Interviewer: The target is a DUF4131 domain-containing protein from Thermodesulfobacteriales: MKKLSLSILFLVLAAGAFWYMKHHGHKAYTVEEVLSQASALNGQRVCVRGTVRKPFSALVAGYFRLEGASGTSLHVITNGAVPQPETKTTVCGTFREAYRLGALSLPVIIVP

The starting antibody Fv, with heavy (HC) and light (LC) chains each numbered sequentially, is: VH: QVQLVQSGAEVKKPGSSVKVSCKASGGTFSKSTYSWVRQAPGQGLEWMGGIDPSDGATNYAQKFQGRVTITADESTSTAYMELSSLRSEDTAVYYCARGLSKYTDNAFAVWGQGTTVTVSS VL: QSVLTQPPSVSEAPRQRVTISCSGSSSNIGDGFANWYQQLPGKAPKLLIYYNFKRASGVSDRFSGSKSGTSASLAISGLQSEDEADYYCAALDISLAAIVFGGGTQLTVL

Co-folded model of the target and the binder:
Amino acid sequence: MKKLSLSILFLVLAAGAFWYMKHHGHKAYTVEEVLSQASALNGQRVCVRGTVRKPFSALVAGYFRLEGASGTSLHVITNGAVPQPETKTTVCGTFREAYRLGALSLPVIIVP
Amino acid sequence: QVQLVQSGAEVKKPGSSVKVSCKASGGTFSKSTYSWVRQAPGQGLEWMGGIDPSDGATNYAQKFQGRVTITADESTSTAYMELSSLRSEDTAVYYCARGLSKYTDNAFAVWGQGTTVTVSS
Amino acid sequence: QSVLTQPPSVSEAPRQRVTISCSGSSSNIGDGFANWYQQLPGKAPKLLIYYNFKRASGVSDRFSGSKSGTSASLAISGLQSEDEADYYCAALDISLAAIVFGGGTQLTVL
């Protein structure tokens, strides 16, 4: 290709990639946004930002709450690793709206 | 639209048992959970327990543990609550309630009409 | 004694705003969610709010919910005579593995 034609193609692709990343990049949900869309997000991988509360770690399982600006929280279940308490973080995992506790349920994020 | 229809009023003597039924129509019975909530005259709501019909798992409030049994029959789309060793303070309206779809954490969106149970000598 | 604490009664004039509080603990409202129910006289309860803030289908936007720490609030704006009812908060208590209710609040519209 001619040098000028390659330059134009690069600019078009770069602009498209920038536009796509600006509008379709990994958006971290707030806790409130996930819960407002809970049925649509059920079973999907999401990234959620919030403040870590009450982390607990055991040999093969970890747990913490991820608290949003409203004080509303999601429960996060991990394979053991947990973030530092009282820090702001983004957690990515599978959202389950109806994670079972016998006949009761709660929404959770499951981190592989 | 899911509807819950409960069995009729009961008058019982102390020490006996009562079994209340809750028939669901509309929707898929095993794709939600069912709870029992009672209300004594002039009093508030009190959760007794619940069941997931898909696997029979139950949870009971500690106050009723050992006296309450909650069951479900998928073939008839009916949940049951049996309360034994009845006392006068068990006089109440007993409601069944269904969770708001399979995705919601125990928000009771559909309620039966209630069953009055009167326990008297 | 109910696990969740509500005022026994509140009253307010028509077209005004009222709030109903619900005080819980870390194992219920703190870690979980408040749900709100309306019970008209002689009727079964009706779900108003779940996930602290989300209105159930068909519920007027005059009703709103919020949570702060271990407490939740139901707000009703533009009060109407048909809002006279008992209002209950409820939550999953994770440590009890049980649903817990507040004692109820009787709303009078004067």

Where does it sit?

Designer: HC and LC CDR3 meet the target's E97–P107 stretch. LC CDR1 faces strand residues R65 and T72–H75, and LC CDR2 a helix bearing E32, L35 and S36. All structures and binding outcomes here are computed, not measured.

Interviewer: The first candidate pairs HC T58Y with LC D31E. T58 grazes target A103, while D31 forms salt bridges with target K54 and R65. Do they impair binding?

Designer: Yes, predicted binding is impaired. Y58 stays peripheral. E31 keeps the R65 bridge and hydrogen-bonds to target Y63, but loses K54. The longer acid may fit less well, though neither substitution is isolated.

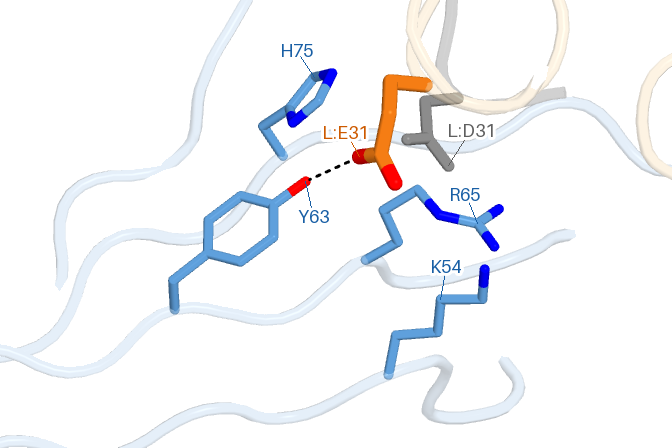
LC D31E beside target K54, Y63, R65 and H75, with old side chains gray, new ones orange and target residues blue. Each close-up shows one of several predicted models, with close polar atoms joined by dashes; the discussion ignores those that don't recur across predictions.

Interviewer: Would LC G30S and F53S strengthen the grip? G30 skims target R65, and F53 rests on E32 and L35.

Designer: No, the modelled grip weakens. S30 makes only glancing contacts, S53 disengages, and neighboring LC Y51 and K54 lose contacts. The ring probably supports CDR2 against the helix.

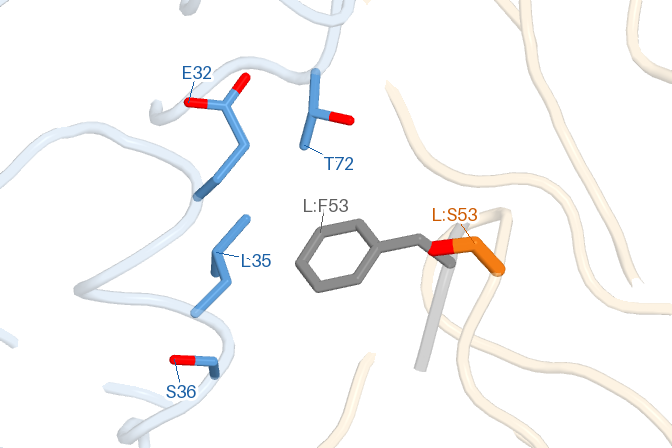
LC F53S with target E32, L35, S36 and T72.

Interviewer: LC F33 lies against target L35, T72 and P107. Does F33Y sacrifice strength?

Designer: No, predicted strength improves, making this the baseline. Tyrosine keeps that packing and hydrogen-bonds to the target's S73 backbone. Its hydroxyl likely adds a polar anchor without giving up the ring.

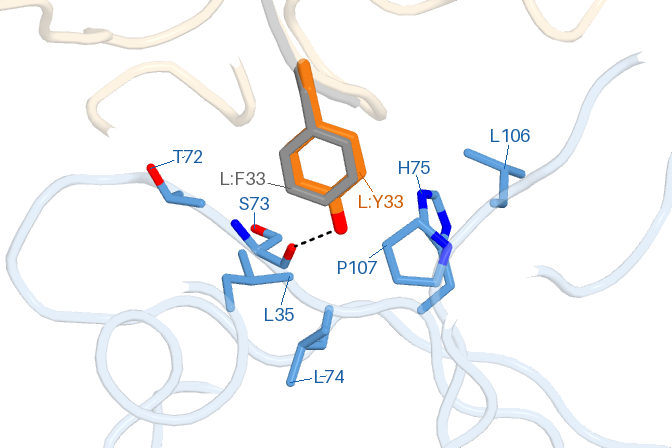
LC F33Y among target L35, T72–H75, L106 and P107.

Interviewer: HC D105 hydrogen-bonds to target S105, and LC A97 brushes L104. Do HC D105P and LC A97I impair binding?

Designer: No, computed binding improves, and both carry forward. P105 sits against target L104 and S105, while I97 reaches L101. Nonpolar side chains plausibly suit this leucine-rich patch, though either could be responsible.

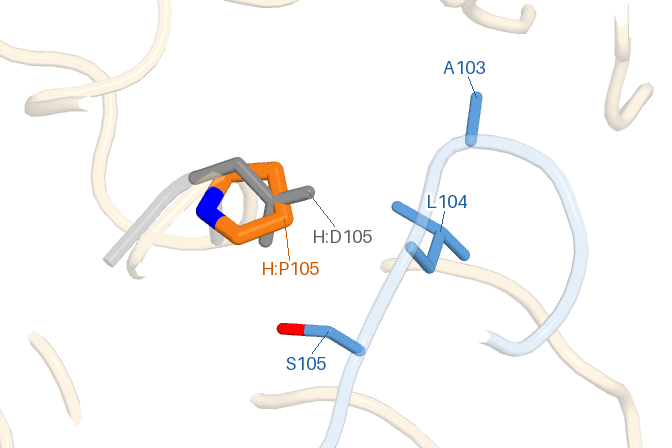
HC D105P near target A103, L104 and S105.

Interviewer: HC N106 touches target L104 and bonds to the S105 backbone; LC N52 hydrogen-bonds to T72. Would HC N106Q and LC N52V tighten the hold?

Designer: No, predicted binding stays roughly level, so the baseline stands. Q106 keeps the same contacts, and V52 trades its bond for packing against target T72. Backbone hydrogen bonds appearing nearby may offset the losses.

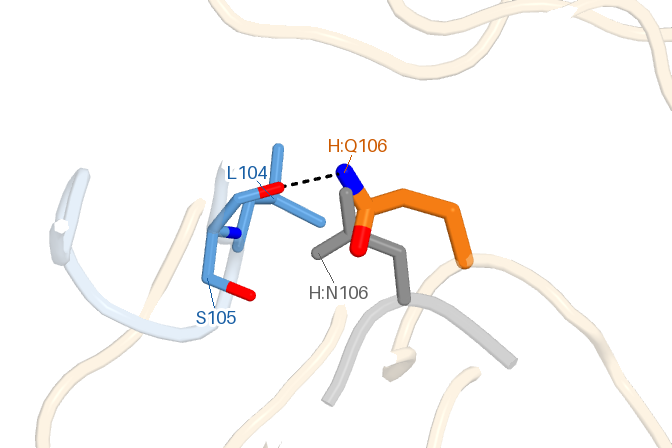
HC N106Q with target L104 and S105.

Interviewer: Do HC N106S and LC Y33I sacrifice strength? N106 holds the target's S105 backbone, and Y33 contacts T72, S73, L106 and P107.

Designer: Yes, the predicted loss is large. S106 has no lasting contact, and I33 merely grazes target L35 and T72. Serine seems too short to reach where both amides do, and isoleucine lacks the ring and hydroxyl. Their shares can't be separated.

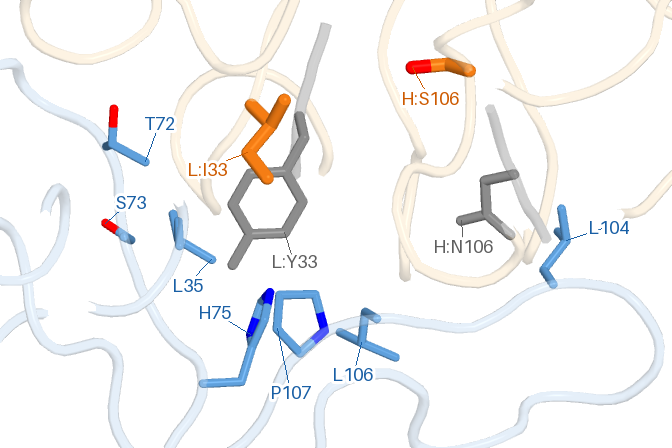
LC Y33I and HC N106S with target L35, T72, S73, L104, L106 and P107.

Interviewer: LC Y51 covers target L35 and P107 and bonds to E97, while LC F53 meets E32, L35 and T72. Do Y51N and F53L impair binding?

Designer: Yes, severely in the prediction. Neither replacement stays engaged, and LC D31 loses its bridge to target K54. Since leucine loses contact at 53 just as serine does, broad rings seem to matter beyond hydrophobicity alone.

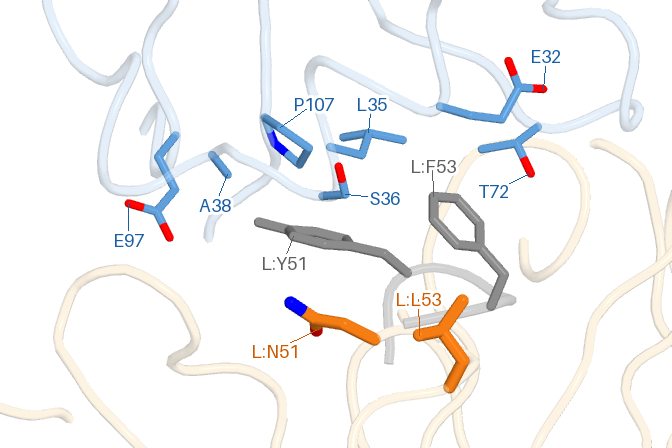
LC Y51N and F53L with target E32, L35, T72, E97 and P107.

Interviewer: LC I94 leans on target L106. Would I94L strengthen binding?

Designer: No, computed binding is about unchanged, and the baseline keeps isoleucine. Leucine meets the same residue, suggesting that either branching pattern fits.

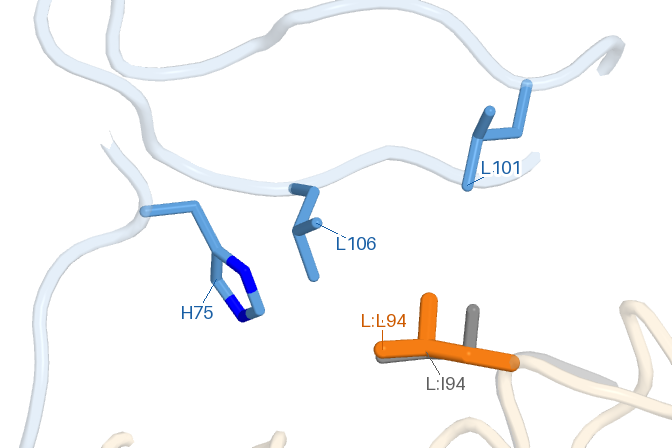
LC I94L near target H75, L101 and L106.

Interviewer: LC K54 touches target S36 and bonds to its backbone, and LC L92 contacts L106. Do K54H and L92M cost strength?

Designer: Yes, predicted strength falls. H54 still touches target S36 but without the bond, M92 spreads across L101, L104 and L106, and LC Y51 loses its bond to E97. The contacts don't settle the cause.

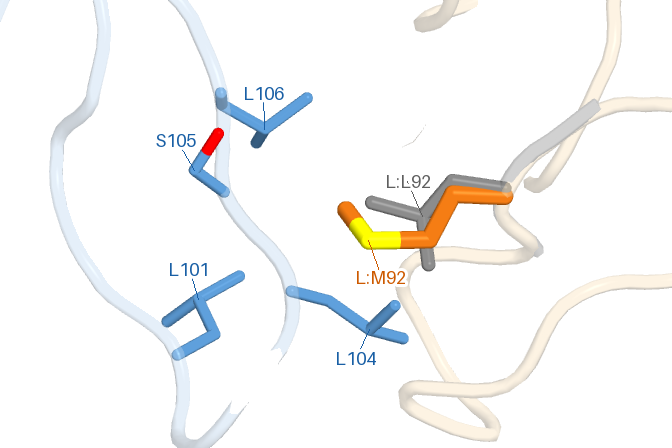
LC L92M with target L101, L104, S105 and L106.

Interviewer: HC D52 forms a salt bridge with target R100 and touches A103; HC K102 skims A98. Do D52L and K102E impair binding?

Designer: No, modelled binding improves, and both join the baseline. L52 loses the bridge but still lies against target R100 and A103. E102 bonds to R100 through its own backbone, and HC T33 now engages A103. Reversing the charge near that arginine may help, but the credit is unassigned.

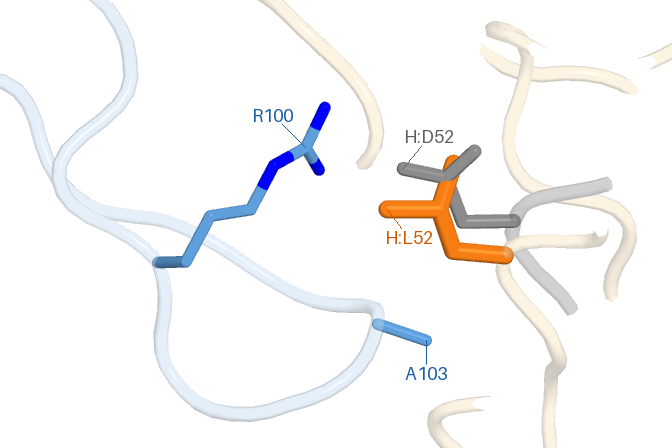
HC D52L beside target R100 and A103.

Interviewer: Would HC S32Y with LC G32A, K54L and I94L strengthen the grip? Neither position 32 holds the target, K54 bonds to the target's L35 and S36 backbone, and I94 meets L106.

Designer: Yes, the predicted grip strengthens, and all four carry forward. Y32 and A32 remain out of contact, L94 keeps target L106, and L54 touches S36 without hydrogen bonds. Those bonds look dispensable, so their loss is a doubtful explanation for the histidine candidate. The contacts don't explain this gain.

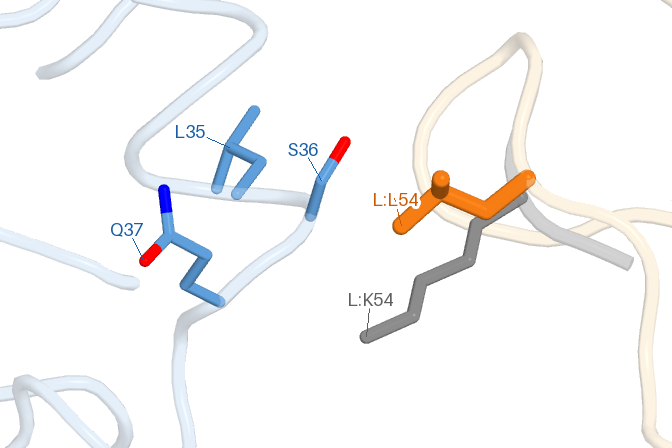
LC K54L with target L35, S36 and Q37.

Interviewer: Do HC I51M and P105R with LC G30R and L92I sacrifice strength? I51 grazes target A103, P105 contacts L104 and S105, G30's backbone bonds to R65, and L92 skims the leucine patch.

Designer: No, computed strength is roughly preserved, and the baseline stays. M51 remains marginal, and I92 meets target L104. R105 keeps S105 but nears target R100, while R30 approaches target K54 and R65. New hydrogen bonds from HC Y103 and T104 may balance those like charges.

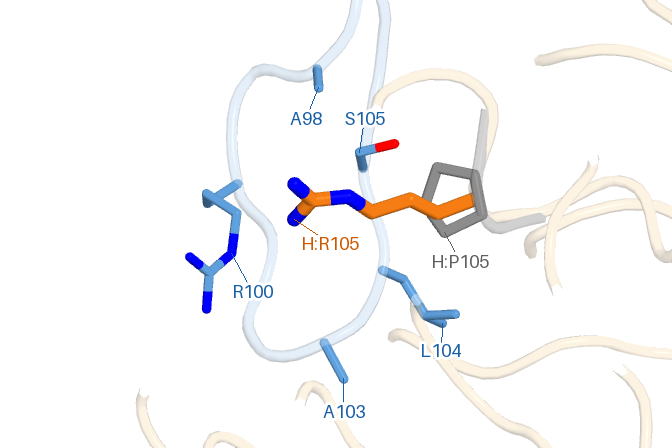
HC P105R near target A98, R100 and A103–S105.

Interviewer: Do HC L52F and E102Y with LC I97V and I99F impair binding? In that order, the current residues engage target A103, R100, L101 and L104.

Designer: Yes, predicted binding suffers. F52 shifts to target R100, Y102 loses its backbone bond, and V97 and F99 only brush L104. Looser packing at the leucines is a plausible cause, though no substitution is isolated.

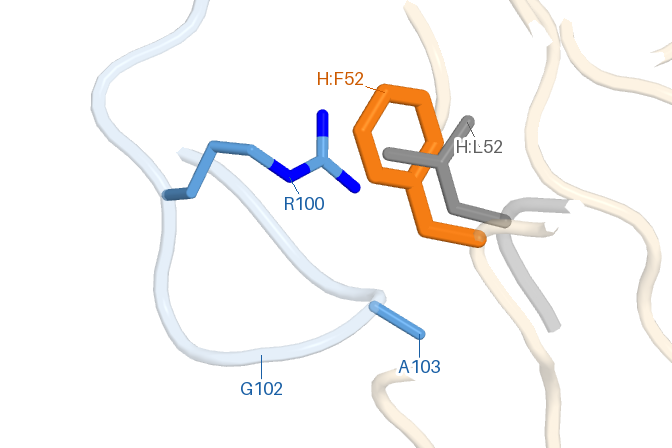
HC L52F with target R100, G102 and A103.

Interviewer: HC I51 brushes target A103, and LC L94 rests on L106. Would HC I51L and LC L94I strengthen binding?

Designer: No, modelled binding stays about where it is, so neither is kept. Both retain their contacts, as expected of similar nonpolar side chains.

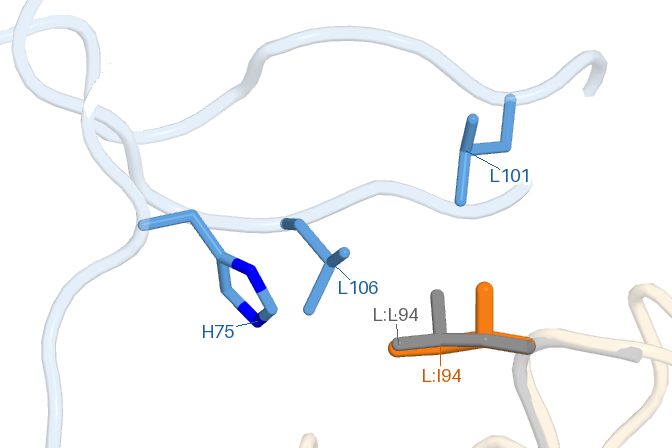
LC L94I near target H75, L101 and L106.

Interviewer: Which design comes out best?

Designer: The baseline carrying HC S32Y, D52L, K102E and D105P with LC G32A, F33Y, K54L, I94L and A97I. It is predicted to bind far better than the start, with a confidently modelled interface: VH: QVQLVQSGAEVKKPGSSVKVSCKASGGTFSKYTYSWVRQAPGQGLEWMGGILPSDGATNYAQKFQGRVTITADESTSTAYMELSSLRSEDTAVYYCARGLSEYTPNAFAVWGQGTTVTVSS VL: QSVLTQPPSVSEAPRQRVTISCSGSSSNIGDAYANWYQQLPGKAPKLLIYYNFLRASGVSDRFSGSKSGTSASLAISGLQSEDEADYYCAALDLSLIAIVFGGGTQLTVL

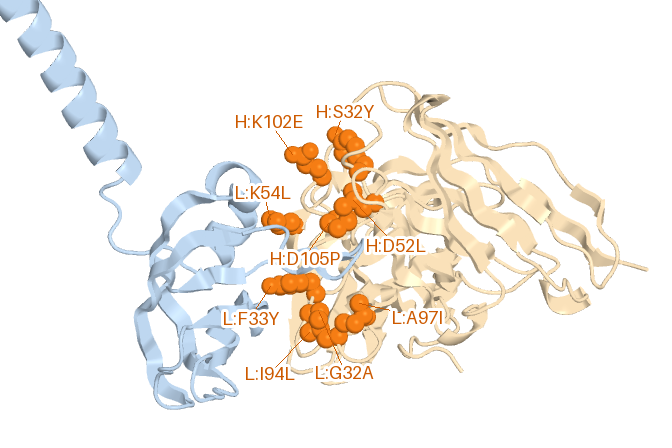
The final complex, with the target pale blue, the binder pale orange and side chains that differ from the start as orange spheres.

Interviewer: What does this target want from a binder?

Designer: The predictions favor aromatic rings at LC 33, 51 and 53, around target L35, T72 and P107. Tyrosine at LC 33, reaching the target's S73 backbone, is the only gain traced to a single substitution. They also favor nonpolar cover for target L101, L104 and L106, supplied by HC W47 and P105 and by aliphatic residues at LC 94, 97 and 99.

Among polar contacts, they support an amide at HC 106 for the target's S105 backbone and aspartate at LC 31 for target K54 and R65. Near target R100, HC L52 and E102 are favored together. They argue against replacing the LC rings with smaller side chains, shortening HC 106 to serine, or combining bulkier residues at HC 52 and LC 99 with a smaller one at LC 97, although those warnings all come from combined substitutions.